# Changing a minibinder against a YgjP-like protein

The target was a YgjP-like metallopeptidase domain-containing protein.

Target sequence: MKRQTERFFCTYASVYQKTVVCQKTGIIICVTQSLFIRLLKFRRKSPKDYLRCKEAARDLVLTRLNYFNSFYSFTWNRIAIKNTTRRWGSCSKKRNLNFCYKVVLLDPGLADYIIVHELCHLGQFNHSAKYWELVARAIPDYKKQRLQLKAMSISRRYS

Starting minibinder: MTPEEYRALRRYMQSPEYHALMLRGARIYRRARGRDRDRVLEAVARELERQLRRRGIPSPLPPR

Modelled complex:
Amino acid sequence: MKRQTERFFCTYASVYQKTVVCQKTGIIICVTQSLFIRLLKFRRKSPKDYLRCKEAARDLVLTRLNYFNSFYSFTWNRIAIKNTTRRWGSCSKKRNLNFCYKVVLLDPGLADYIIVHELCHLGQFNHSAKYWELVARAIPDYKKQRLQLKAMSISRRYS
Amino acid sequence: MTPEEYRALRRYMQSPEYHALMLRGARIYRRARGRDRDRVLEAVARELERQLRRRGIPSPLPPR
Repeated sequence: MKRQTERFFCTYASVYQKTVVCQKTGIIICVTQSLFIRLLKFRRKSPKDYLRCKEAARDLVLTRLNYFNSFYSFTWNRIAIKNTTRRWGSCSKKRNLNFCYKVVLLDPGLADYIIVHELCHLGQFNHSAKYWELVARAIPDYKKQRLQLKAMSISRRYS
Repeated sequence: MTPEEYRALRRYMQSPEYHALMLRGARIYRRARGRDRDRVLEAVARELERQLRRRGIPSPLPPR
């Protein structure tokens, strides 16, 4: 009954007013997040920062995964936090979920979309219509985040 | 980064000061070419780290 609160994306109940605010905020987020990701890539030279952030990233990703998994009741084999620039997350056929530690530095709406994107591969491996129906169950307005990631041109997997 | 430090970083990243820095940096970056883009990124990174230090927030950026 009690779902996670509206902390990180708009609800359908207030779509009109939050869409206007979210469109304005979404433009600012797209521009500022795009430059921030470039800064992260520009400064990517120390494995010590990954080690410092790894446990915090694991805790946050697990918290968000468990929240969203309340819509699906999937199981996974393991979760790993990685230091990579090629993709924000992945799901293997062995049900291993992997996330770049920097995903937790994205805007919460974008981070949640990436997390749900990989979580839903536990139900549908291919990006079929059934897969997107799974994504929409947790993030009904997921197309907004897809467009934001494409506009940012930061990762081919999500842009 | 502790959970408290992460929350402070998120609050800062919603601040007018952060948005002004990043929006200005993005405009300059878009117009820059070649090595000038690296110079813009380094200048933005330095100012970002200055603002974070003033607030006691550890930088999410790797060191230089």

All structures and shifts in binding described here were computed, and none was measured.

## Mutant 1: Arg10Leu and Gly25Trp

In the binder's first helix, Arg10 hydrogen-bonded to the target's Leu106 backbone and lay against Pro108. Gly25, in the second helix, grazed the target's Leu35. Replacing both was predicted to be neutral, so the starting design remained the template.

Leu10 found no lasting partner, and Trp25 hardly engaged Leu35. The binder shifted and its His19 gained a hydrogen bond to the target's Thr32, perhaps offsetting the losses.

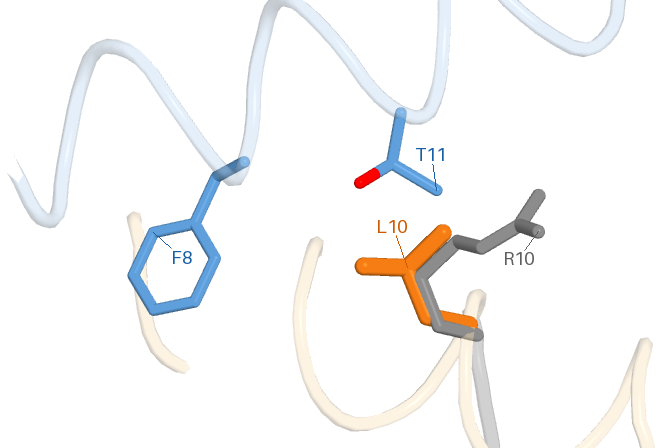
Arg10Leu near the target's Phe8 and Thr11, with the old binder overlaid on the new pose (old side chain gray, new one orange, target residues blue). In every panel, a dashed line is a polar contact in that particular model; some don't hold up in repeat predictions, and the text doesn't count them.

## Mutant 2: Leu41Tyr and Pro58Asp

Leu41, in the binder's third helix, rested on the target's Leu39 and Phe42, while loop residue Pro58 had no regular partner. Predicted affinity was lower with these changes, and the template stayed.

No reliable pose emerged. Tyrosine may be too bulky for that hydrophobic patch, or losing proline may have loosened the loop.

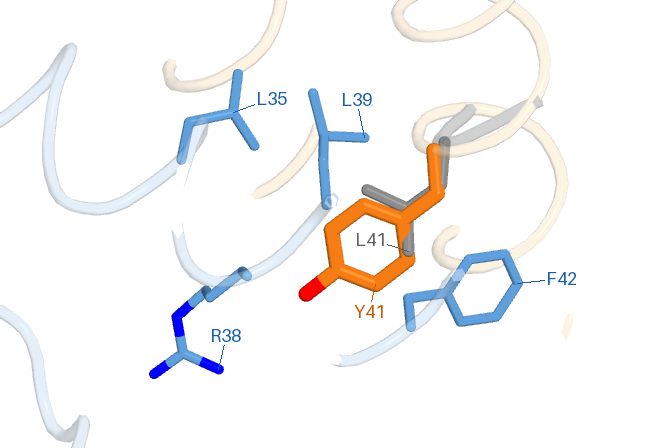
Leu41Tyr with the target's Leu35, Arg38, Leu39 and Phe42.

## Mutant 3: Ala45Gly and Arg64Gln

Ala45, in the third helix, brushed the target's Leu39 and Arg43. The binder's last residue, Arg64, lay against that same arginine, bringing like charges together. The pair of changes was predicted to be beneficial and became the template.

Gln64 kept the contact and hydrogen-bonded to Arg43, while Gly45 remained peripheral. Trading repulsion for a neutral partner is a plausible explanation, although neither change was tested alone.

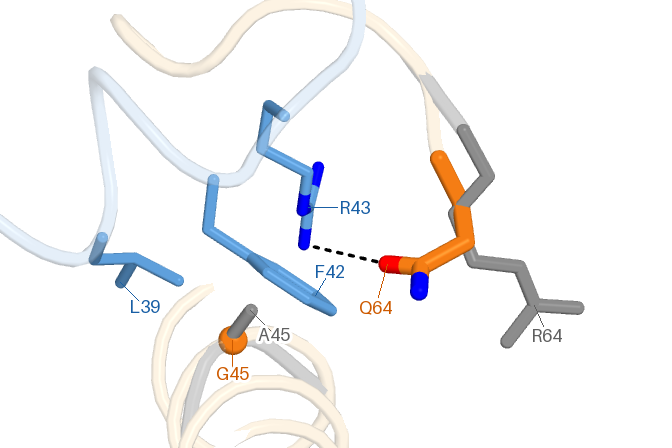
Arg64Gln and Ala45Gly with the target's Leu39, Phe42 and Arg43, the old binder overlaid on the new pose.

## Mutant 4: Leu61Ile and Pro62Ser

In the binder's tail, Leu61 touched the target's Leu39, Leu40 and Arg43. Pro62 sat against Arg43 and Asp49, its backbone hydrogen-bonding to the arginine. This mutant had much higher predicted affinity and took over as the template.

In a shifted pose, Ile61 leaned on Leu39 and made a backbone hydrogen bond to Arg43, while Ser62 bonded to Asp49 through backbone and side chain. Unlike proline, serine offers an amide hydrogen and a hydroxyl, which probably suited the carboxylate.

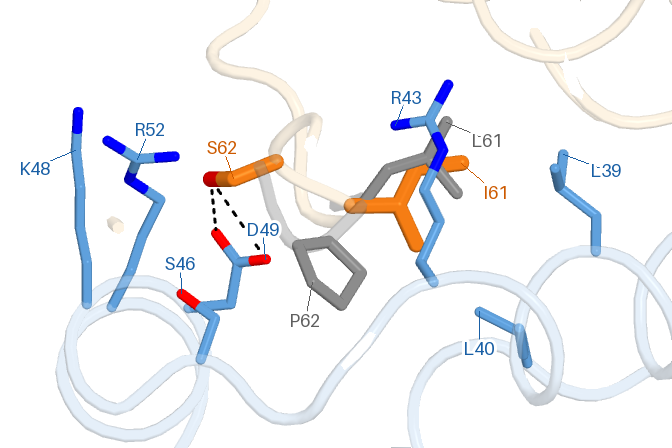
Leu61Ile and Pro62Ser near the target's Leu39, Arg43 and Asp49, the old binder overlaid on the new pose.

## Mutant 5: Arg10Gln and Met13Lys

In the first helix, Arg10 now touched the target's Val15 and hydrogen-bonded to the backbone of Leu105 and Leu106. Met13 lay on the target's Phe36. Predicted affinity rose, and both changes entered the template.

Gln10 preserved the bond to Leu106. Lys13 still touched Phe36, but also bonded to the Leu105 backbone and formed a salt bridge with the target's Asp107. Lysine seems to fit because its hydrocarbon stem can cover a ring while its charged tip reaches polar partners.

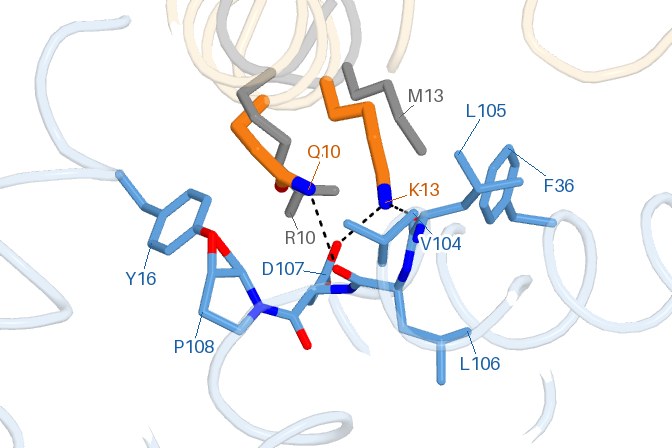
Arg10Gln and Met13Lys near the target's Phe36, Leu105, Leu106 and Asp107.

## Mutant 6: Tyr6Phe and Gln64Met

Tyr6, in the first helix, contacted the target's Val104. Terminal Gln64 lay along the target's Arg43 and by now bonded to the Phe42 backbone. The changes were predicted to be deleterious and were dropped.

Phe6 kept Val104 and added the target's Tyr12, but Met64 made only glancing contacts. Methionine cannot match glutamine's hydrogen bonding, which may have freed the tail.

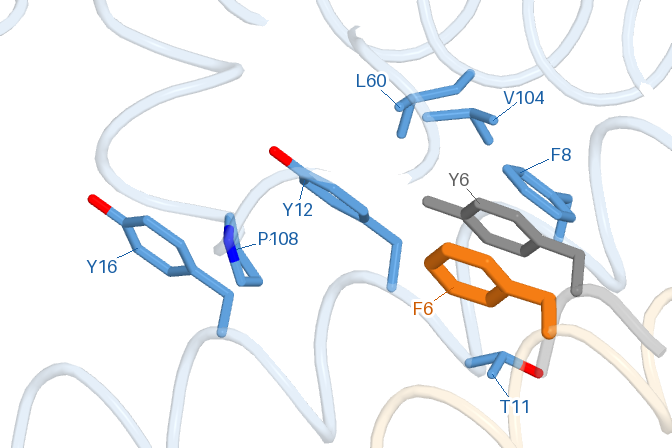
Tyr6Phe near the target's Tyr12 and Val104.

## Mutant 7: Lys13Phe and Ser59Trp

The binder's Lys13 engaged the target's Phe36, Leu105 and Asp107, and the backbone of tail residue Ser59 bonded to the target's Arg52. Predicted affinity fell sharply, leaving the template in place.

Phe13 retained only Phe36. Trp59 settled on Phe36 and Leu105, while the binder's Ile61 lost its hold on Leu39. Added aromatic surface apparently could not make up for the missing salt bridge and rearranged tail.

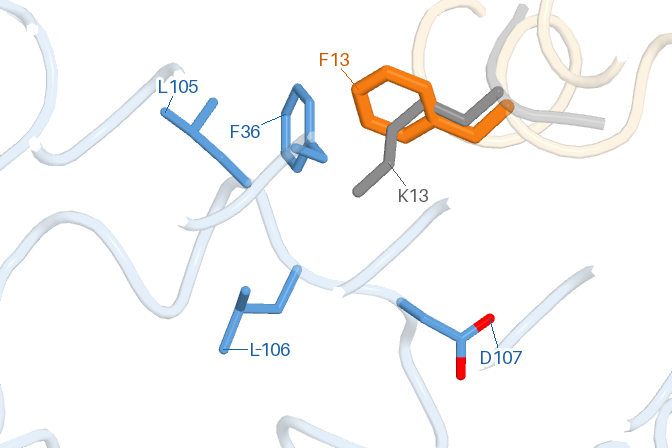
Lys13Phe with the target's Phe36, Leu105, Leu106 and Asp107.

## Mutant 8: Leu9Ser and Asp38Leu

Leu9, in the first helix, skimmed the target's Leu105, and Asp38, in the third, touched the target's Phe42. This combination was predicted to be strongly deleterious and was discarded.

Leu38 still met Phe42, but Ser9 had no stable contact. The binder moved, and its Lys13 left the target's Phe36. The old residues may have supported the binder's own fold, something their contacts cannot settle.

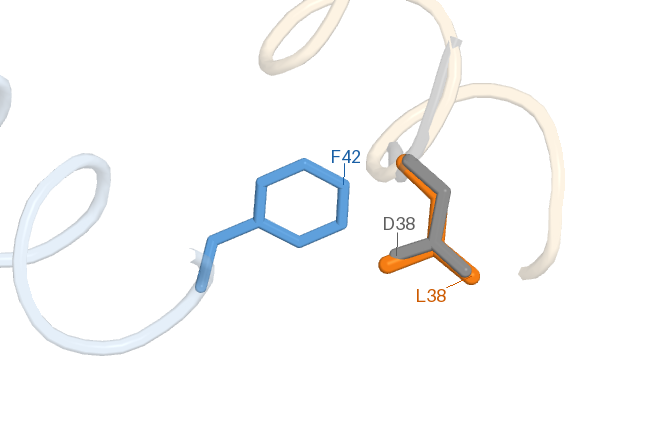
Asp38Leu beside the target's Phe42.

## Mutant 9: Lys13Ile and Gln14Lys

The binder's Lys13 spanned the target's Phe36, Leu105 and Asp107, while neighboring Gln14 just reached the target's Thr19. The mutant's predicted affinity was far lower, and the template stood.

Ile13 only brushed Leu106 and Asp107, and Lys14 found no consistent partner. Isoleucine probably lacked the reach and charge needed at 13, and a lysine next door did not substitute.

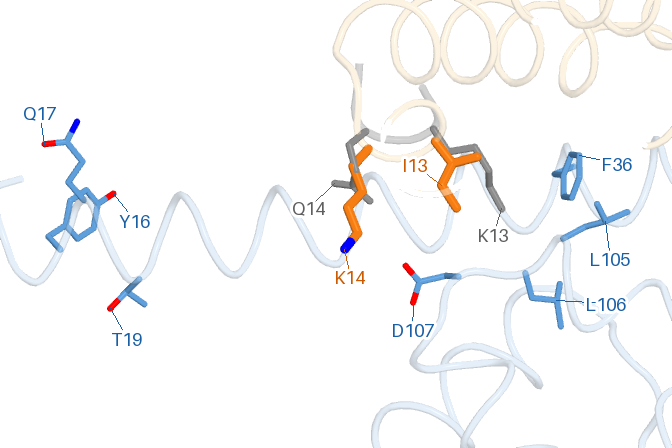
Lys13Ile and Gln14Lys near the target's Thr19, Phe36, Leu105 and Asp107.

## Mutant 10: Met22Ile and Pro63Tyr

Met22, in the second helix, covered the target's Thr32, Leu35 and Phe36. Pro63, in the tail, grazed the target's Arg43. A large drop in predicted affinity kept these changes out of the template.

The shorter, branched Ile22 missed Phe36. Tyr63 gained contacts with the target's Leu39, Phe42 and Arg43, but the binder's Glu49 and Ile61 lost their polar links to Arg43. Either disturbance could have contributed.

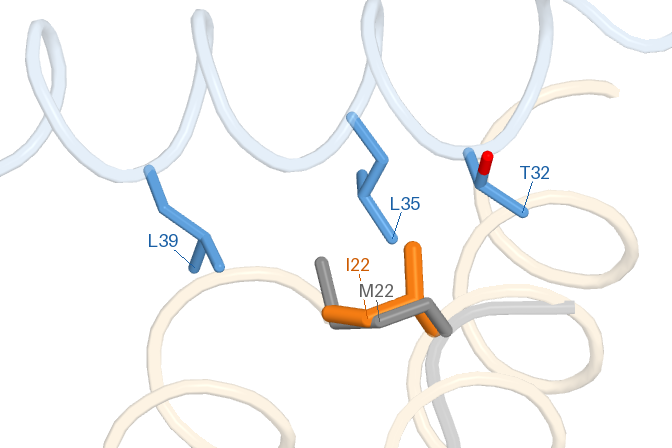
Met22Ile with the target's Thr32, Leu35 and Leu39, the old binder overlaid on the new pose.

## Mutant 11: Val44Ser and Pro60Met

Val44, in the third helix, sat against the target's Leu35, and tail residue Pro60 against its Leu105. Changing them was predicted to be highly deleterious, so the template was retained.

Ser44 touched Leu39 instead, and the binder's Tyr29 lost Leu35. Met60 kept Leu105 and added the target's Cys53. A hydroxyl among leucines, or a floppier tail, may have outweighed that gain.

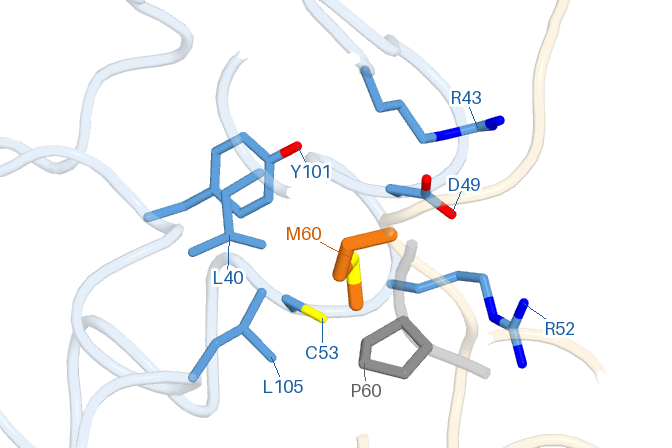
Pro60Met near the target's Arg52, Cys53 and Leu105.

## Mutant 12: Met1Ile and Met22Leu

The binder's Met1 touched the target's Cys53 and Ala56 and shared a backbone hydrogen bond with Arg52. Met22 lay across the target's Thr32, Leu35 and Phe36. Predicted affinity came out lower, and neither change was kept.

Leu22 preserved its partners, whereas Ile1 held only the backbone bond. Methionine's longer reach may therefore matter at the N-terminus, though polar links to the target's Arg43 also disappeared.

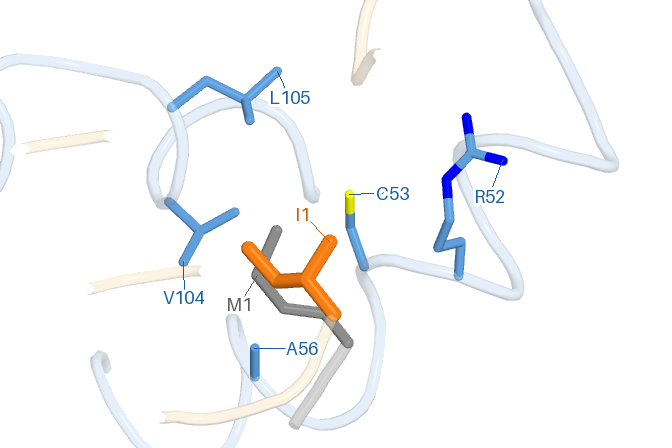
Met1Ile near the target's Arg52, Cys53 and Ala56.

## Mutant 13: Tyr29Phe and Ile61Glu

Tyr29, in the second helix, touched the target's Leu35 and Arg38, hydrogen-bonding to the latter. Ile61 tied the tail to the target's Leu39 and Arg43. The pair was predicted to be strongly deleterious and was set aside.

The pose moved. Lacking a hydroxyl, Phe29 kept its packing but lost the hydrogen bond. Glu61 left Leu39 and touched Arg43 without forming a salt bridge, suggesting that this spot suits a hydrophobic residue better.

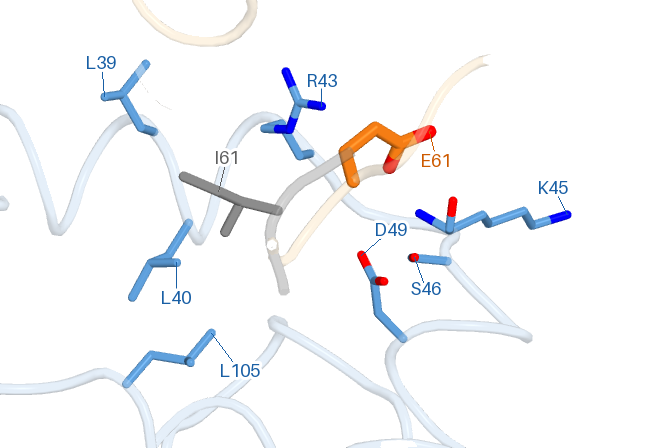
Ile61Glu near the target's Leu39, Leu40 and Arg43.

## Mutant 14: Gln14Asp and Ser15Asp

At the end of the binder's first helix, Gln14 skimmed the target's Thr19, and loop residue Ser15 had no lasting contact. With aspartates here, predicted affinity was lower, and the template carried on.

Asp14 grazed the target's Lys18, and Asp15 stayed unengaged. Distant bonds to the target's Arg43 vanished, but the local contacts do not explain the result.

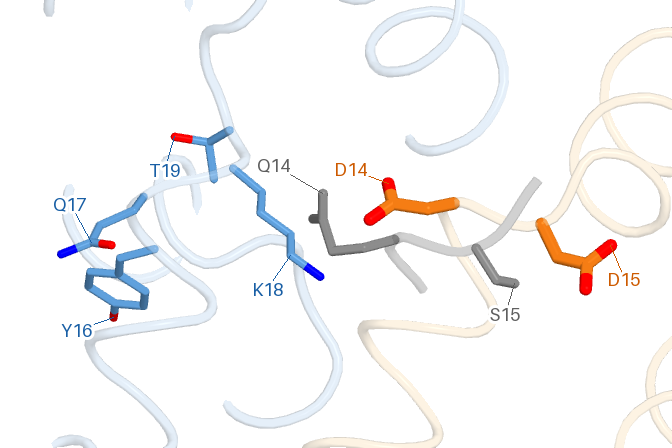
Gln14Asp and Ser15Asp with the target's Tyr16, Gln17, Lys18 and Thr19.

## Mutant 15: Tyr18Asn and Leu41Val

Tyr18, in the second helix, lightly touched the target's Thr32 and Phe36. Leu41, in the third, nestled against its Arg38, Leu39 and Phe42. Predicted affinity was much lower, and the changes were rejected.

The pose was too uncertain to interpret. Both larger and smaller residues at 41 had now accompanied this uncertainty, hinting at a close fit for leucine, though each came with another change.

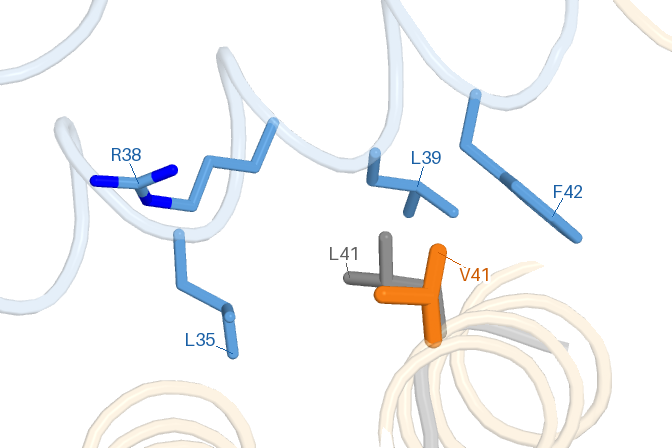
Leu41Val with the target's Leu35, Arg38, Leu39 and Phe42, the mutant overlaid on the template's pose.

## Mutant 16: Gln14Lys and Ser62Arg

The binder's Gln14 was in slight contact with the target's Thr19, while Ser62 hydrogen-bonded to the target's Arg43 and Asp49. The mutant was predicted to be severely deleterious and did not replace the template.

Lys14 again lacked a partner. Arg62 lost serine's bonds and placed its positive charge near the target's Arg52, a likely source of repulsion.

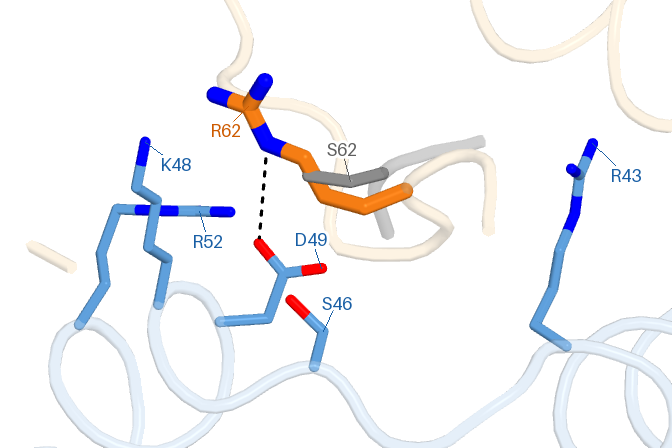
Ser62Arg near the target's Arg43, Asp49 and Arg52.

## Mutant 17: Tyr6Arg and Ile61Leu

The binder's Tyr6 rested on the target's Val104, and Ile61 engaged the target's Leu39 and Arg43. Predicted affinity dropped steeply, so the template was unchanged.

No trustworthy pose was found. Earlier templates had accommodated Leu61, which casts suspicion on putting a charge beside Val104, but the changes were not separated.

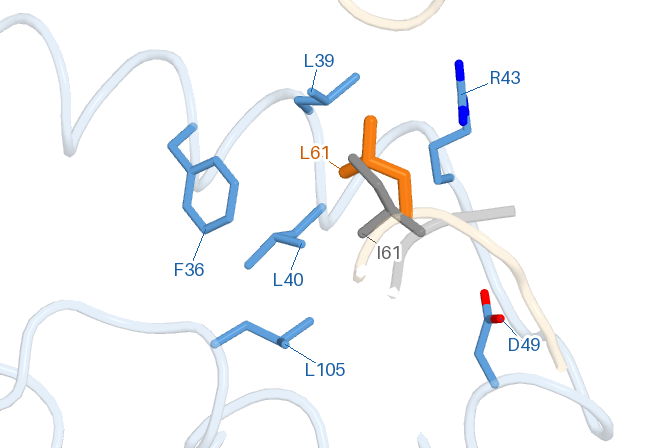
Ile61Leu near the target's Leu39, Leu40 and Arg43, the mutant overlaid on the template's pose.

## The final design and what the target favors

Mutant 5 was the best design overall, carrying Arg10Gln, Met13Lys, Ala45Gly, Leu61Ile, Pro62Ser and Arg64Gln. Its interface was modelled with confidence, and its predicted affinity was far higher than the starting design's.

Final sequence: MTPEEYRALQRYKQSPEYHALMLRGARIYRRARGRDRDRVLEAVGRELERQLRRRGIPSPISPQ

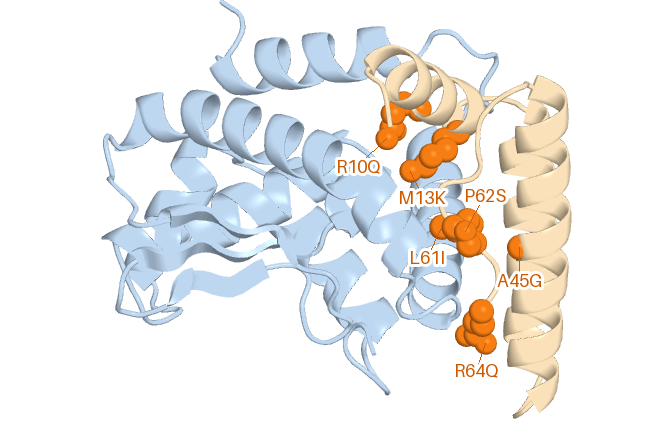
The final complex, with the target pale blue, the binder pale orange and the changed side chains as orange spheres.

The predictions favored hydrophobic cover for the target helix running from Ile28 to Phe42, supplied by the binder's Met22, Leu23, Leu41 and Val44, with Tyr29 adding a hydrogen bond to the target's Arg38. At the binder's N-terminal end, they favored a long Met1, an aromatic residue at 6, a hydrogen-bond donor at 10 and a lysine at 13 able to reach the target's Asp107.

Around the target's Arg43 and Asp49, the preferred binder had acidic Glu49, hydrophobic Ile61, small polar Ser62 and neutral polar Gln64. Since changes always came in pairs, each assignment is an inference. Together, the predictions argued against positive charges in the tail near the target's Arg43 and Arg52, resizing the binder's Leu41, and trading established polar bonds for extra hydrophobic bulk.